Student: The target is a carrier domain-containing protein from Actinomycetes: MSPAELEEILTRVVHPDDPHRRVLLPDEQLDTPLDDLDVDSLSRAEMVAVLGDTYRIDISDEQAAALDTPRAVLEFVSAHATPGGPWA

The starting design is a 90-residue minibinder: SMEELKEEIKEVIEALEEVLPYLTDYQREQILDLIDMLRKVRSYDRLIRALRAIIRILKKAAEREPDAEEVEEAIEKLEEFLEEAERAAQ

This is the structural model for those sequences.
Amino acid sequence: MSPAELEEILTRVVHPDDPHRRVLLPDEQLDTPLDDLDVDSLSRAEMVAVLGDTYRIDISDEQAAALDTPRAVLEFVSAHATPGGPWA
Amino acid sequence: SMEELKEEIKEVIEALEEVLPYLTDYQREQILDLIDMLRKVRSYDRLIRALRAIIRILKKAAEREPDAEEVEEAIEKLEEFLEEAERAAQ
């Protein structure tokens, strides 16, 4: 999973009705807590659901609680994604 | 209108408060945050998204606690309200 793919997911759940607003994840933002990137509890719950559906991961509560930063999300998906994802 | 849905939102919140004992600490925190959002909701979009997120959490709780009838009853109530909210939003 790339930062650009995560930007698309976060943009969708944070700004679902505004095509001109985007979530950006330059390298210096990868360790910023999601709470500081305006990802609220609803957007975070939606992000976890989208990640599980997109990459076919059964994300446990403990795993979801650890997804505090963009880097944590990127590393989690890279470690757990299956080869049979939606692009297959 | 959103004002017409206020009583149903209150009923949903009451049902959610009754299922809190069946949730993990993480699920309970998520549900309490979403209850706060339901109390403040002013748009059909936010209501529908919140209801969907709650239902996903409750279904995971029901998988771990299949004998918790209160969780299944809450899921049914929320699914019925979600369908109503979706119709009102068109």

Where do they meet?

Tutor: The binder's second and third helices cover a mostly helical site. Target Leu42 offers a hydrophobic surface, with acidic Asp40 and Glu46 nearby, and a second patch surrounds target Asp61. Every structure and binding outcome here comes from computed models of the complex, not from measurement.

Student: Binder Gln30 just grazes target Ala45. Will the target be bound less tightly after Gln30 to Gly?

Tutor: Yes, less tightly, the prediction says. Gly30 makes no lasting contact. Little contact is lost, so glycine's tendency to destabilize helices may matter more. The starting design remains the template, the best so far and the base for each new mutation.

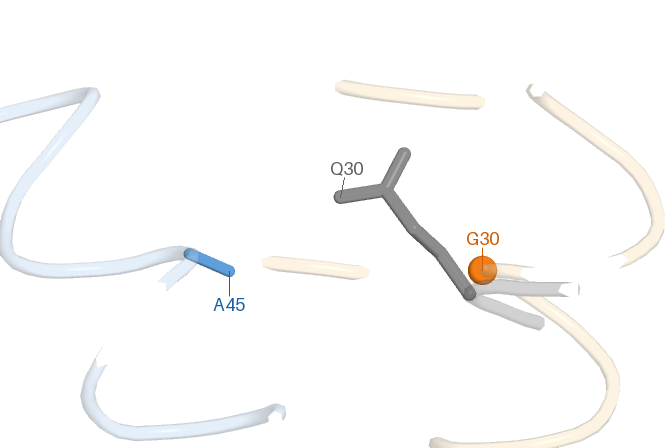
Gln30 to Gly beside target Ala45, with the old side chain gray, the new one orange and the target's residues blue. Dashes in these pictures mark polar contacts in a single prediction; the text counts only contacts that most of the models share.

Student: Binder Asp67 sits in a loop, without steady target contact. Should I expect Asp67 to Glu to leave binding intact, or change it?

Tutor: Expect it to stay intact. Glu67 keeps the charge and doesn't engage the target either. The mutation isn't kept.

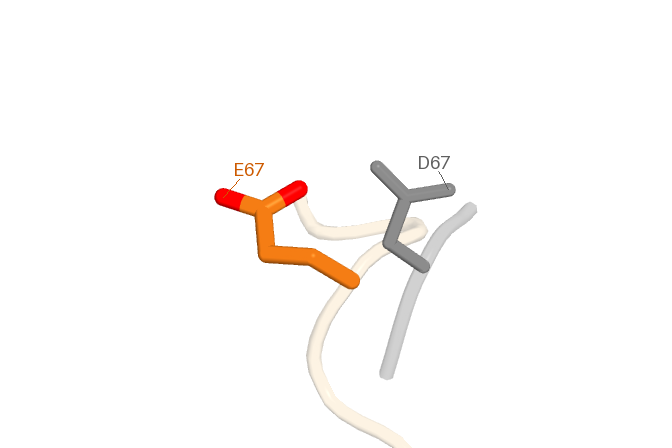
Asp67 to Glu, with no target residue close enough to draw.

Student: Binder Arg46, in helix 3, forms a salt bridge with target Asp40. True or false: with Arg46 to His, the design no longer binds as well as the template.

Tutor: True, it is predicted to bind less well. His46 only brushes target Leu42. Shorter and mostly uncharged, histidine probably cannot replace the bridge.

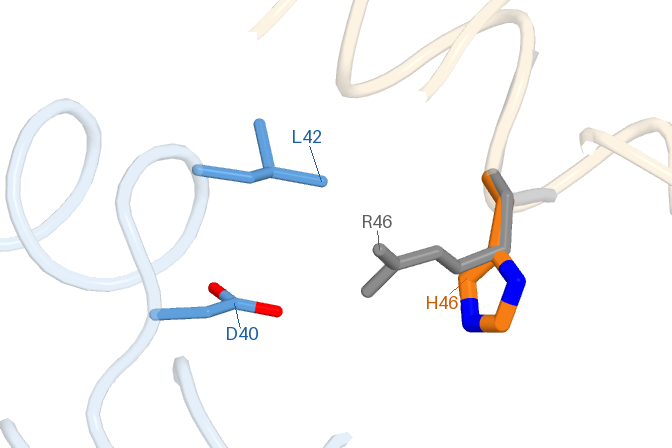
Arg46 to His, with target Asp40 and Leu42.

Student: In binder helix 2, Tyr26 rests against target Asp61, Ala64 and Ala65, and Leu34 against target Leu42. What's the binding outcome of Tyr26 to Phe with Leu34 to Ile?

Tutor: A predicted reduction. The binder can't be placed reliably, so there are no new contacts to read. Losing the hydroxyl or putting a beta-branched residue in the helix could each be responsible.

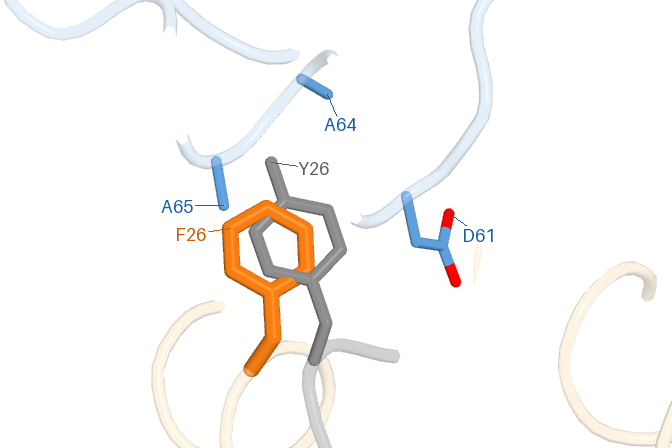
Tyr26 to Phe, with target Asp61, Ala64 and Ala65.

Student: Binder Ala53, in helix 3, lightly touches target Leu42 and Ala45. Should Ala53 to Met be considered a gain-of-binding mutation?

Tutor: No, the modelled effect is neutral. Met53 lies against target Leu42, Ala45 and Glu46, but binder Lys60 loses its salt bridge to target Asp61. The two effects may cancel, and the template keeps alanine.

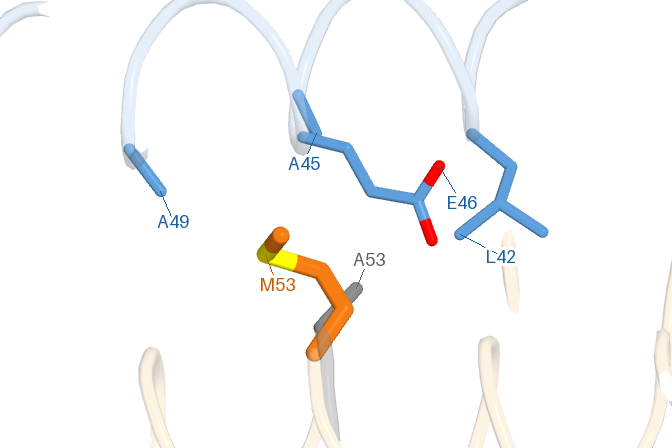
Ala53 to Met among target Leu42, Ala45, Glu46 and Ala49.

Student: In binder helix 2, Gln27 hydrogen-bonds to target Asp61, while Asp33 touches and hydrogen-bonds to target Ser41. With Gln27 to Arg and Asp33 to Gly, would the complex be more or less stable?

Tutor: Less stable, as modelled. Arg27 presses against target Asp61 in a salt bridge, while binder Lys60 loses its own. Binder Arg64 pairs with target Asp58, and binder Leu34 reaches target Ser41, which Gly33 hardly meets. The lost bonds and a glycine in the helix may outweigh the gains, but neither mutation is isolated.

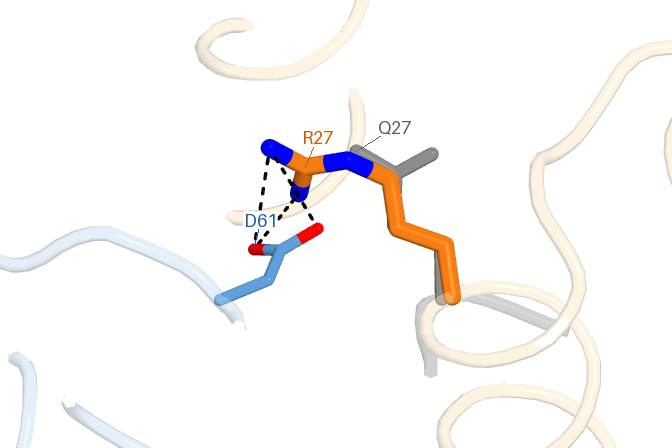
Gln27 to Arg beside target Asp61.

Student: Binder Ala50, in helix 3, only just reaches target Leu42. Will the target be bound less tightly after Ala50 to Leu?

Tutor: No, more tightly, by prediction. Leu50 settles against target Leu42, probably burying hydrophobic surface that alanine is too small to cover. This design becomes the template.

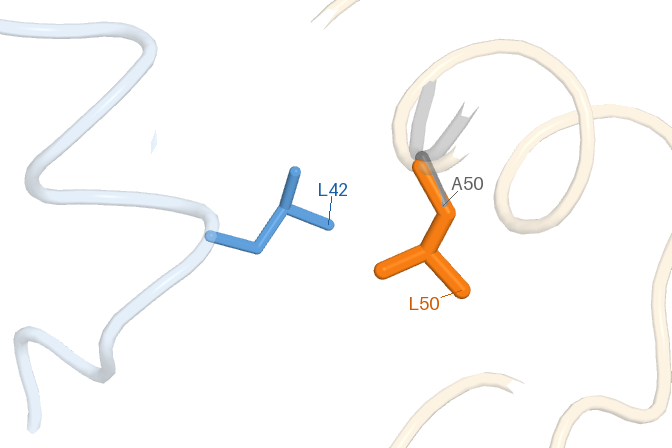
Ala50 to Leu beside target Leu42.

Student: Binder Asp33 hydrogen-bonds to target Ser41, and binder Arg56, in helix 3, leans on target Ala49. Should I expect Asp33 to Tyr with Arg56 to Val to leave binding intact, or change it?

Tutor: Expect a large change for the worse. No trustworthy arrangement of the complex emerges. Tyrosine may be too bulky for that polar contact, or valine too short to reach the target.

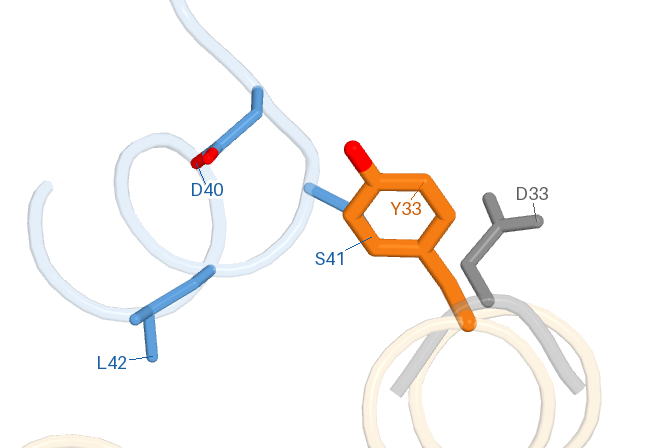
Asp33 to Tyr, with target Asp40, Ser41 and Leu42.

Student: Binder Met37, in helix 2, spans target Asp40, Ser41 and Leu42, and binder Leu50 meets that same leucine. True or false: with Met37 to Val and Leu50 to Ala, binding falls below the template's.

Tutor: True, computed binding is weaker. Both smaller side chains merely skim target Leu42, likely leaving it less buried.

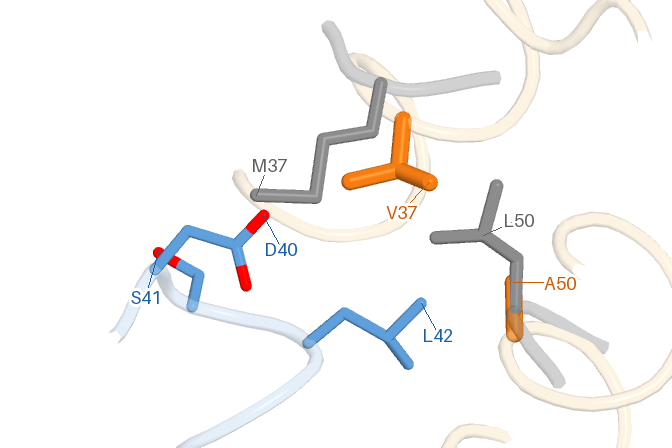
Met37 to Val and Leu50 to Ala, with target Asp40, Ser41 and Leu42.

Student: In this template, binder Gln30 has no consistent target contact. What's the binding outcome of Gln30 to Met?

Tutor: No meaningful shift is predicted. Met30 lies against target Ser41 and Ala45, and binder Thr24 gains a hydrogen bond to target Asp61. The contacts don't explain the lack of benefit. Glutamine stays.

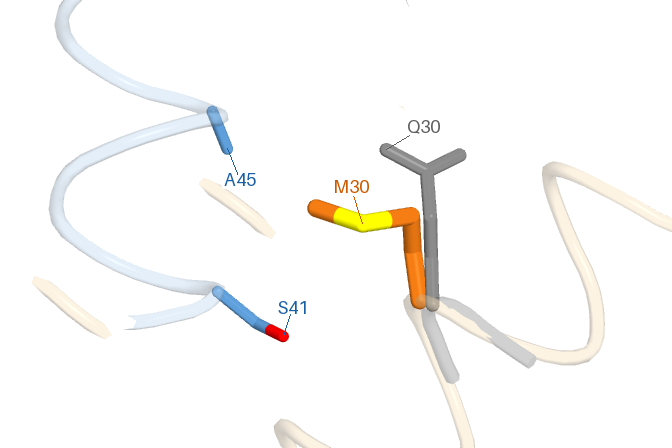
Gln30 to Met beside target Ser41 and Ala45.

Student: Binder Arg49, in helix 3, hydrogen-bonds to the backbone of target Val13, touches target Leu42 and forms a salt bridge with target Glu46. Binder Arg56 meets target Ala49. Is Arg49 to Leu with Arg56 to Tyr a gain-of-binding design?

Tutor: No, it loses a great deal of predicted binding, and its placement is uncertain. Leucine can make neither polar interaction of Arg49, a plausible cause, though the other mutation may contribute.

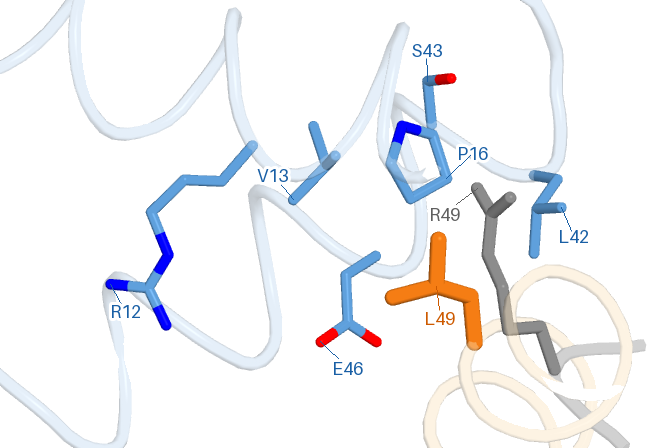
Arg49 to Leu, with target residues including Val13, Pro16, Leu42 and Glu46.

Student: If Met37 to Val went in alone, replacing the side chain across target Asp40, Ser41 and Leu42, would the complex be more or less stable?

Tutor: Less stable in the prediction, even with binder Leu50 present. Val37 holds no steady contact, suggesting that methionine's flexible reach matters.

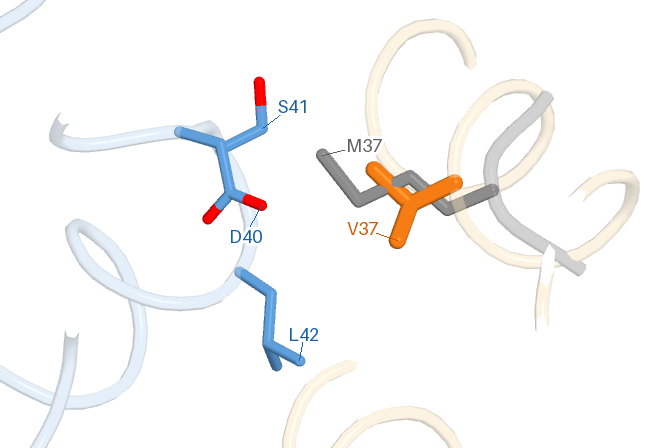
Met37 to Val, with target Asp40, Ser41 and Leu42.

Student: Binder Leu34 touches target Leu42, and binder Arg56 touches target Ala49. Will the target be bound less tightly after Leu34 to Phe and Arg56 to Trp?

Tutor: Yes, less tightly, as computed. Phe34 contacts target Ser41 and Leu42, but Trp56 loses steady contact, and binder Asp33 loses its hydrogen bond to Ser41. Either ring could be a poor fit.

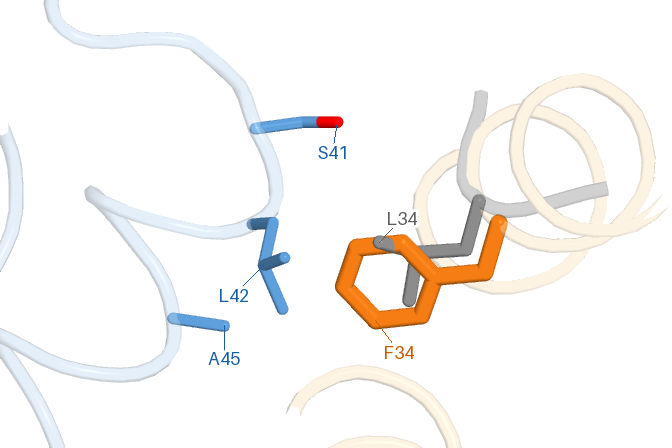
Leu34 to Phe, with target Ser41, Leu42 and Ala45.

Student: Binder Arg46 pairs with target Asp40, and binder Arg49 with target Glu46. Should Arg46 to Glu with Arg49 to Gly leave binding intact, or change it?

Tutor: Predicted binding changes greatly, for the worse, with no dependable model of the contacts. Neither replacement can form those salt bridges, and the new glutamate may repel target Asp40.

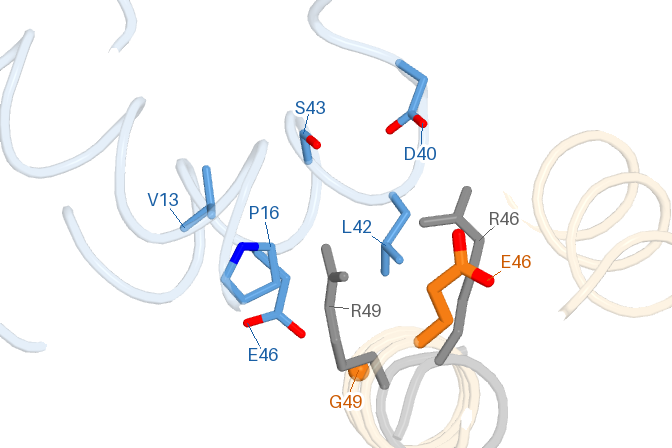
Arg49 to Gly and Arg46 to Glu, with target residues including Val13, Asp40, Leu42 and Glu46.

Student: Binder Met37 covers target Asp40, Ser41 and Leu42, and binder Arg56 meets target Ala49. True or false: with Met37 to Tyr and Arg56 to Tyr, the design binds less well than the template.

Tutor: True, far less well by prediction. Tyr37 keeps target Asp40 and Leu42 but drops Ser41, Tyr56 still meets target Ala49, and binder Lys60 gains a salt bridge to target Asp58. These modest shifts don't explain so large a loss.

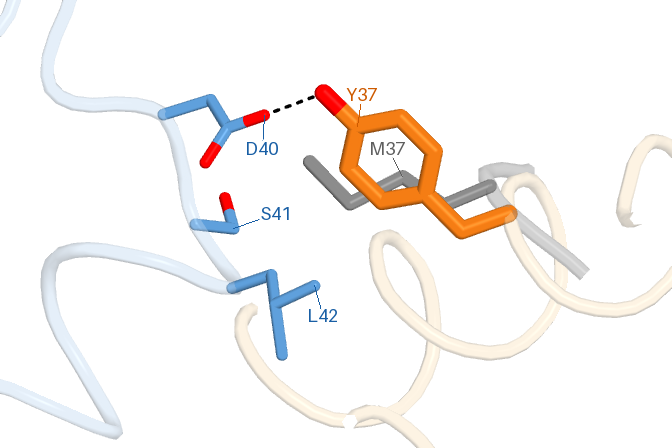
Met37 to Tyr, with target Asp40, Ser41 and Leu42.

Student: What's the binding outcome of Leu34 to Tyr with Arg56 to Gln, replacing the binder's contacts with target Leu42 and Ala49, respectively?

Tutor: A large predicted reduction. Tyr34 touches target Ser41 and Leu42 and hydrogen-bonds to the serine's backbone, while Gln56 makes no lasting contact. Binder Asp33 lets go of target Ser41, and binder Lys60 loses its hydrogen bond to the backbone of target Ile59. The new bond apparently cannot repay these losses.

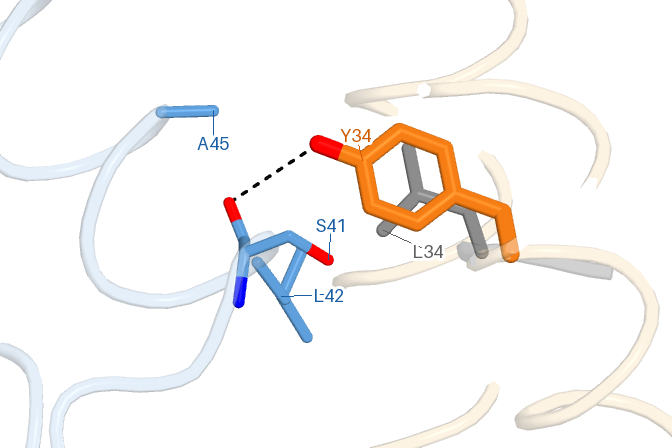
Leu34 to Tyr, with target Ser41, Leu42 and Ala45.

Student: Neither binder Thr24, in a loop, nor binder Lys59, in helix 3, steadily contacts the target in this template. Should Thr24 to Asn with Lys59 to Tyr count as a gain-of-binding design?

Tutor: Yes, it gains predicted binding. Asn24 hydrogen-bonds to target Asp61, while Tyr59 has no regular partner on the target. An amide donating to a carboxylate is a plausible reason, though neither mutation is tested alone. Both enter the template.

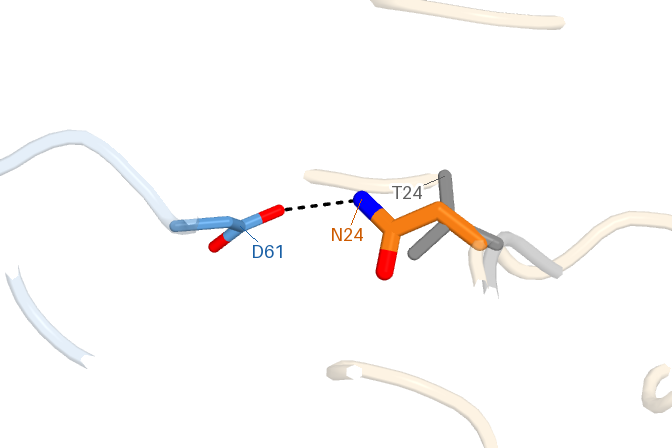
Thr24 to Asn beside target Asp61.

Student: Binder Tyr44, in helix 3, has no steady target contact. With Tyr44 to Leu, would the complex be more or less stable?

Tutor: About equally stable, as modelled. Leu44 doesn't engage the target either, which likely explains it. Tyrosine stays.

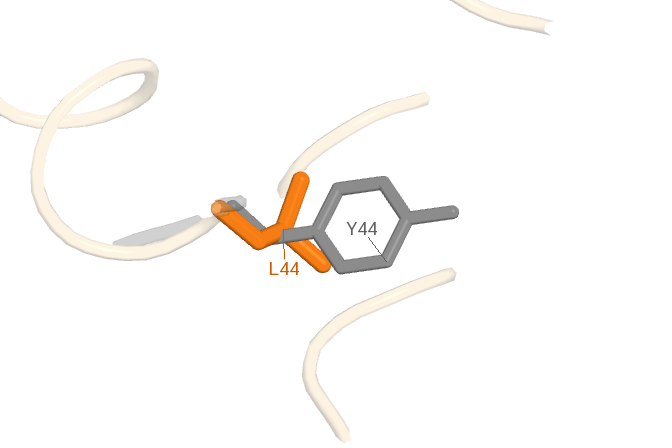
Tyr44 to Leu, with no target residue near enough to show.

Student: Will the target be bound less tightly after Arg46 to Tyr, replacing the binder's partner for target Asp40?

Tutor: Yes, less tightly, the prediction says. Tyr46 rests on target Leu42 but, like histidine, lacks the salt bridge, suggesting that positive charge is worth more here than extra packing.

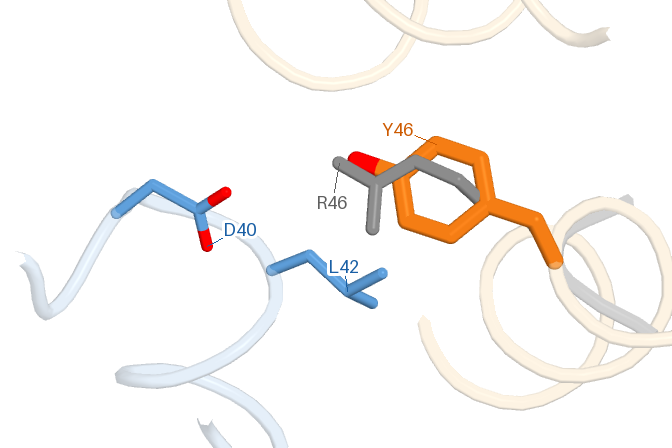
Arg46 to Tyr, with target Asp40 and Leu42.

Student: Which design is best overall?

Tutor: The one carrying Thr24 to Asn, Ala50 to Leu and Lys59 to Tyr, predicted to bind far better than the start: SMEELKEEIKEVIEALEEVLPYLNDYQREQILDLIDMLRKVRSYDRLIRLLRAIIRILYKAAEREPDAEEVEEAIEKLEEFLEEAERAAQ

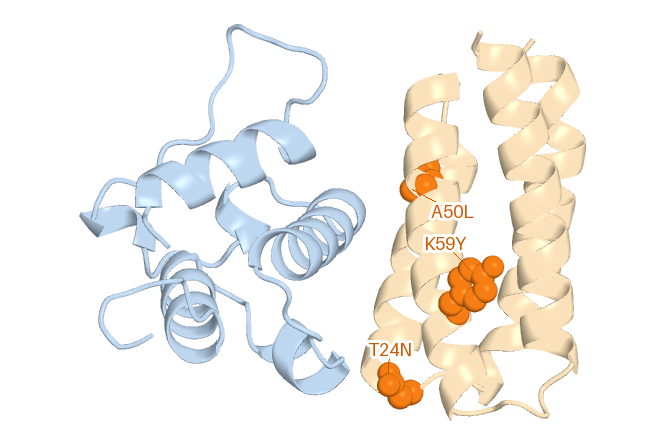
The final complex, with the target pale blue, the binder pale orange and the side chains that differ from the start as orange spheres.

Student: What does this target want from a binder?

Tutor: The predictions favor nonaromatic hydrophobic side chains around target Leu42, supplied by binder Leu34, Met37 and Leu50. Beside these they favor positive charge, with binder Arg46 facing target Asp40 and binder Arg49 facing target Glu46. Around target Asp61, the binder offers amide hydrogen bonds from Asn24 and Gln27, a salt bridge from Lys60 and packing from Tyr26. Binder Asp33 adds a hydrogen bond to target Ser41, and the long binder Arg56 covers target Ala49.

The evidence is cleanest at binder positions 37, 46 and 50, where single mutations argue against shortening the hydrophobic side chains or removing the charge. The predictions also disfavor glycine in the contacting helices, aromatic rings at binder positions 34 and 37, and replacing binder Asp33, Arg49 or Arg56, although most of that rests on paired mutations. Added contacts alone don't ensure better predicted binding, especially when existing polar bonds are lost.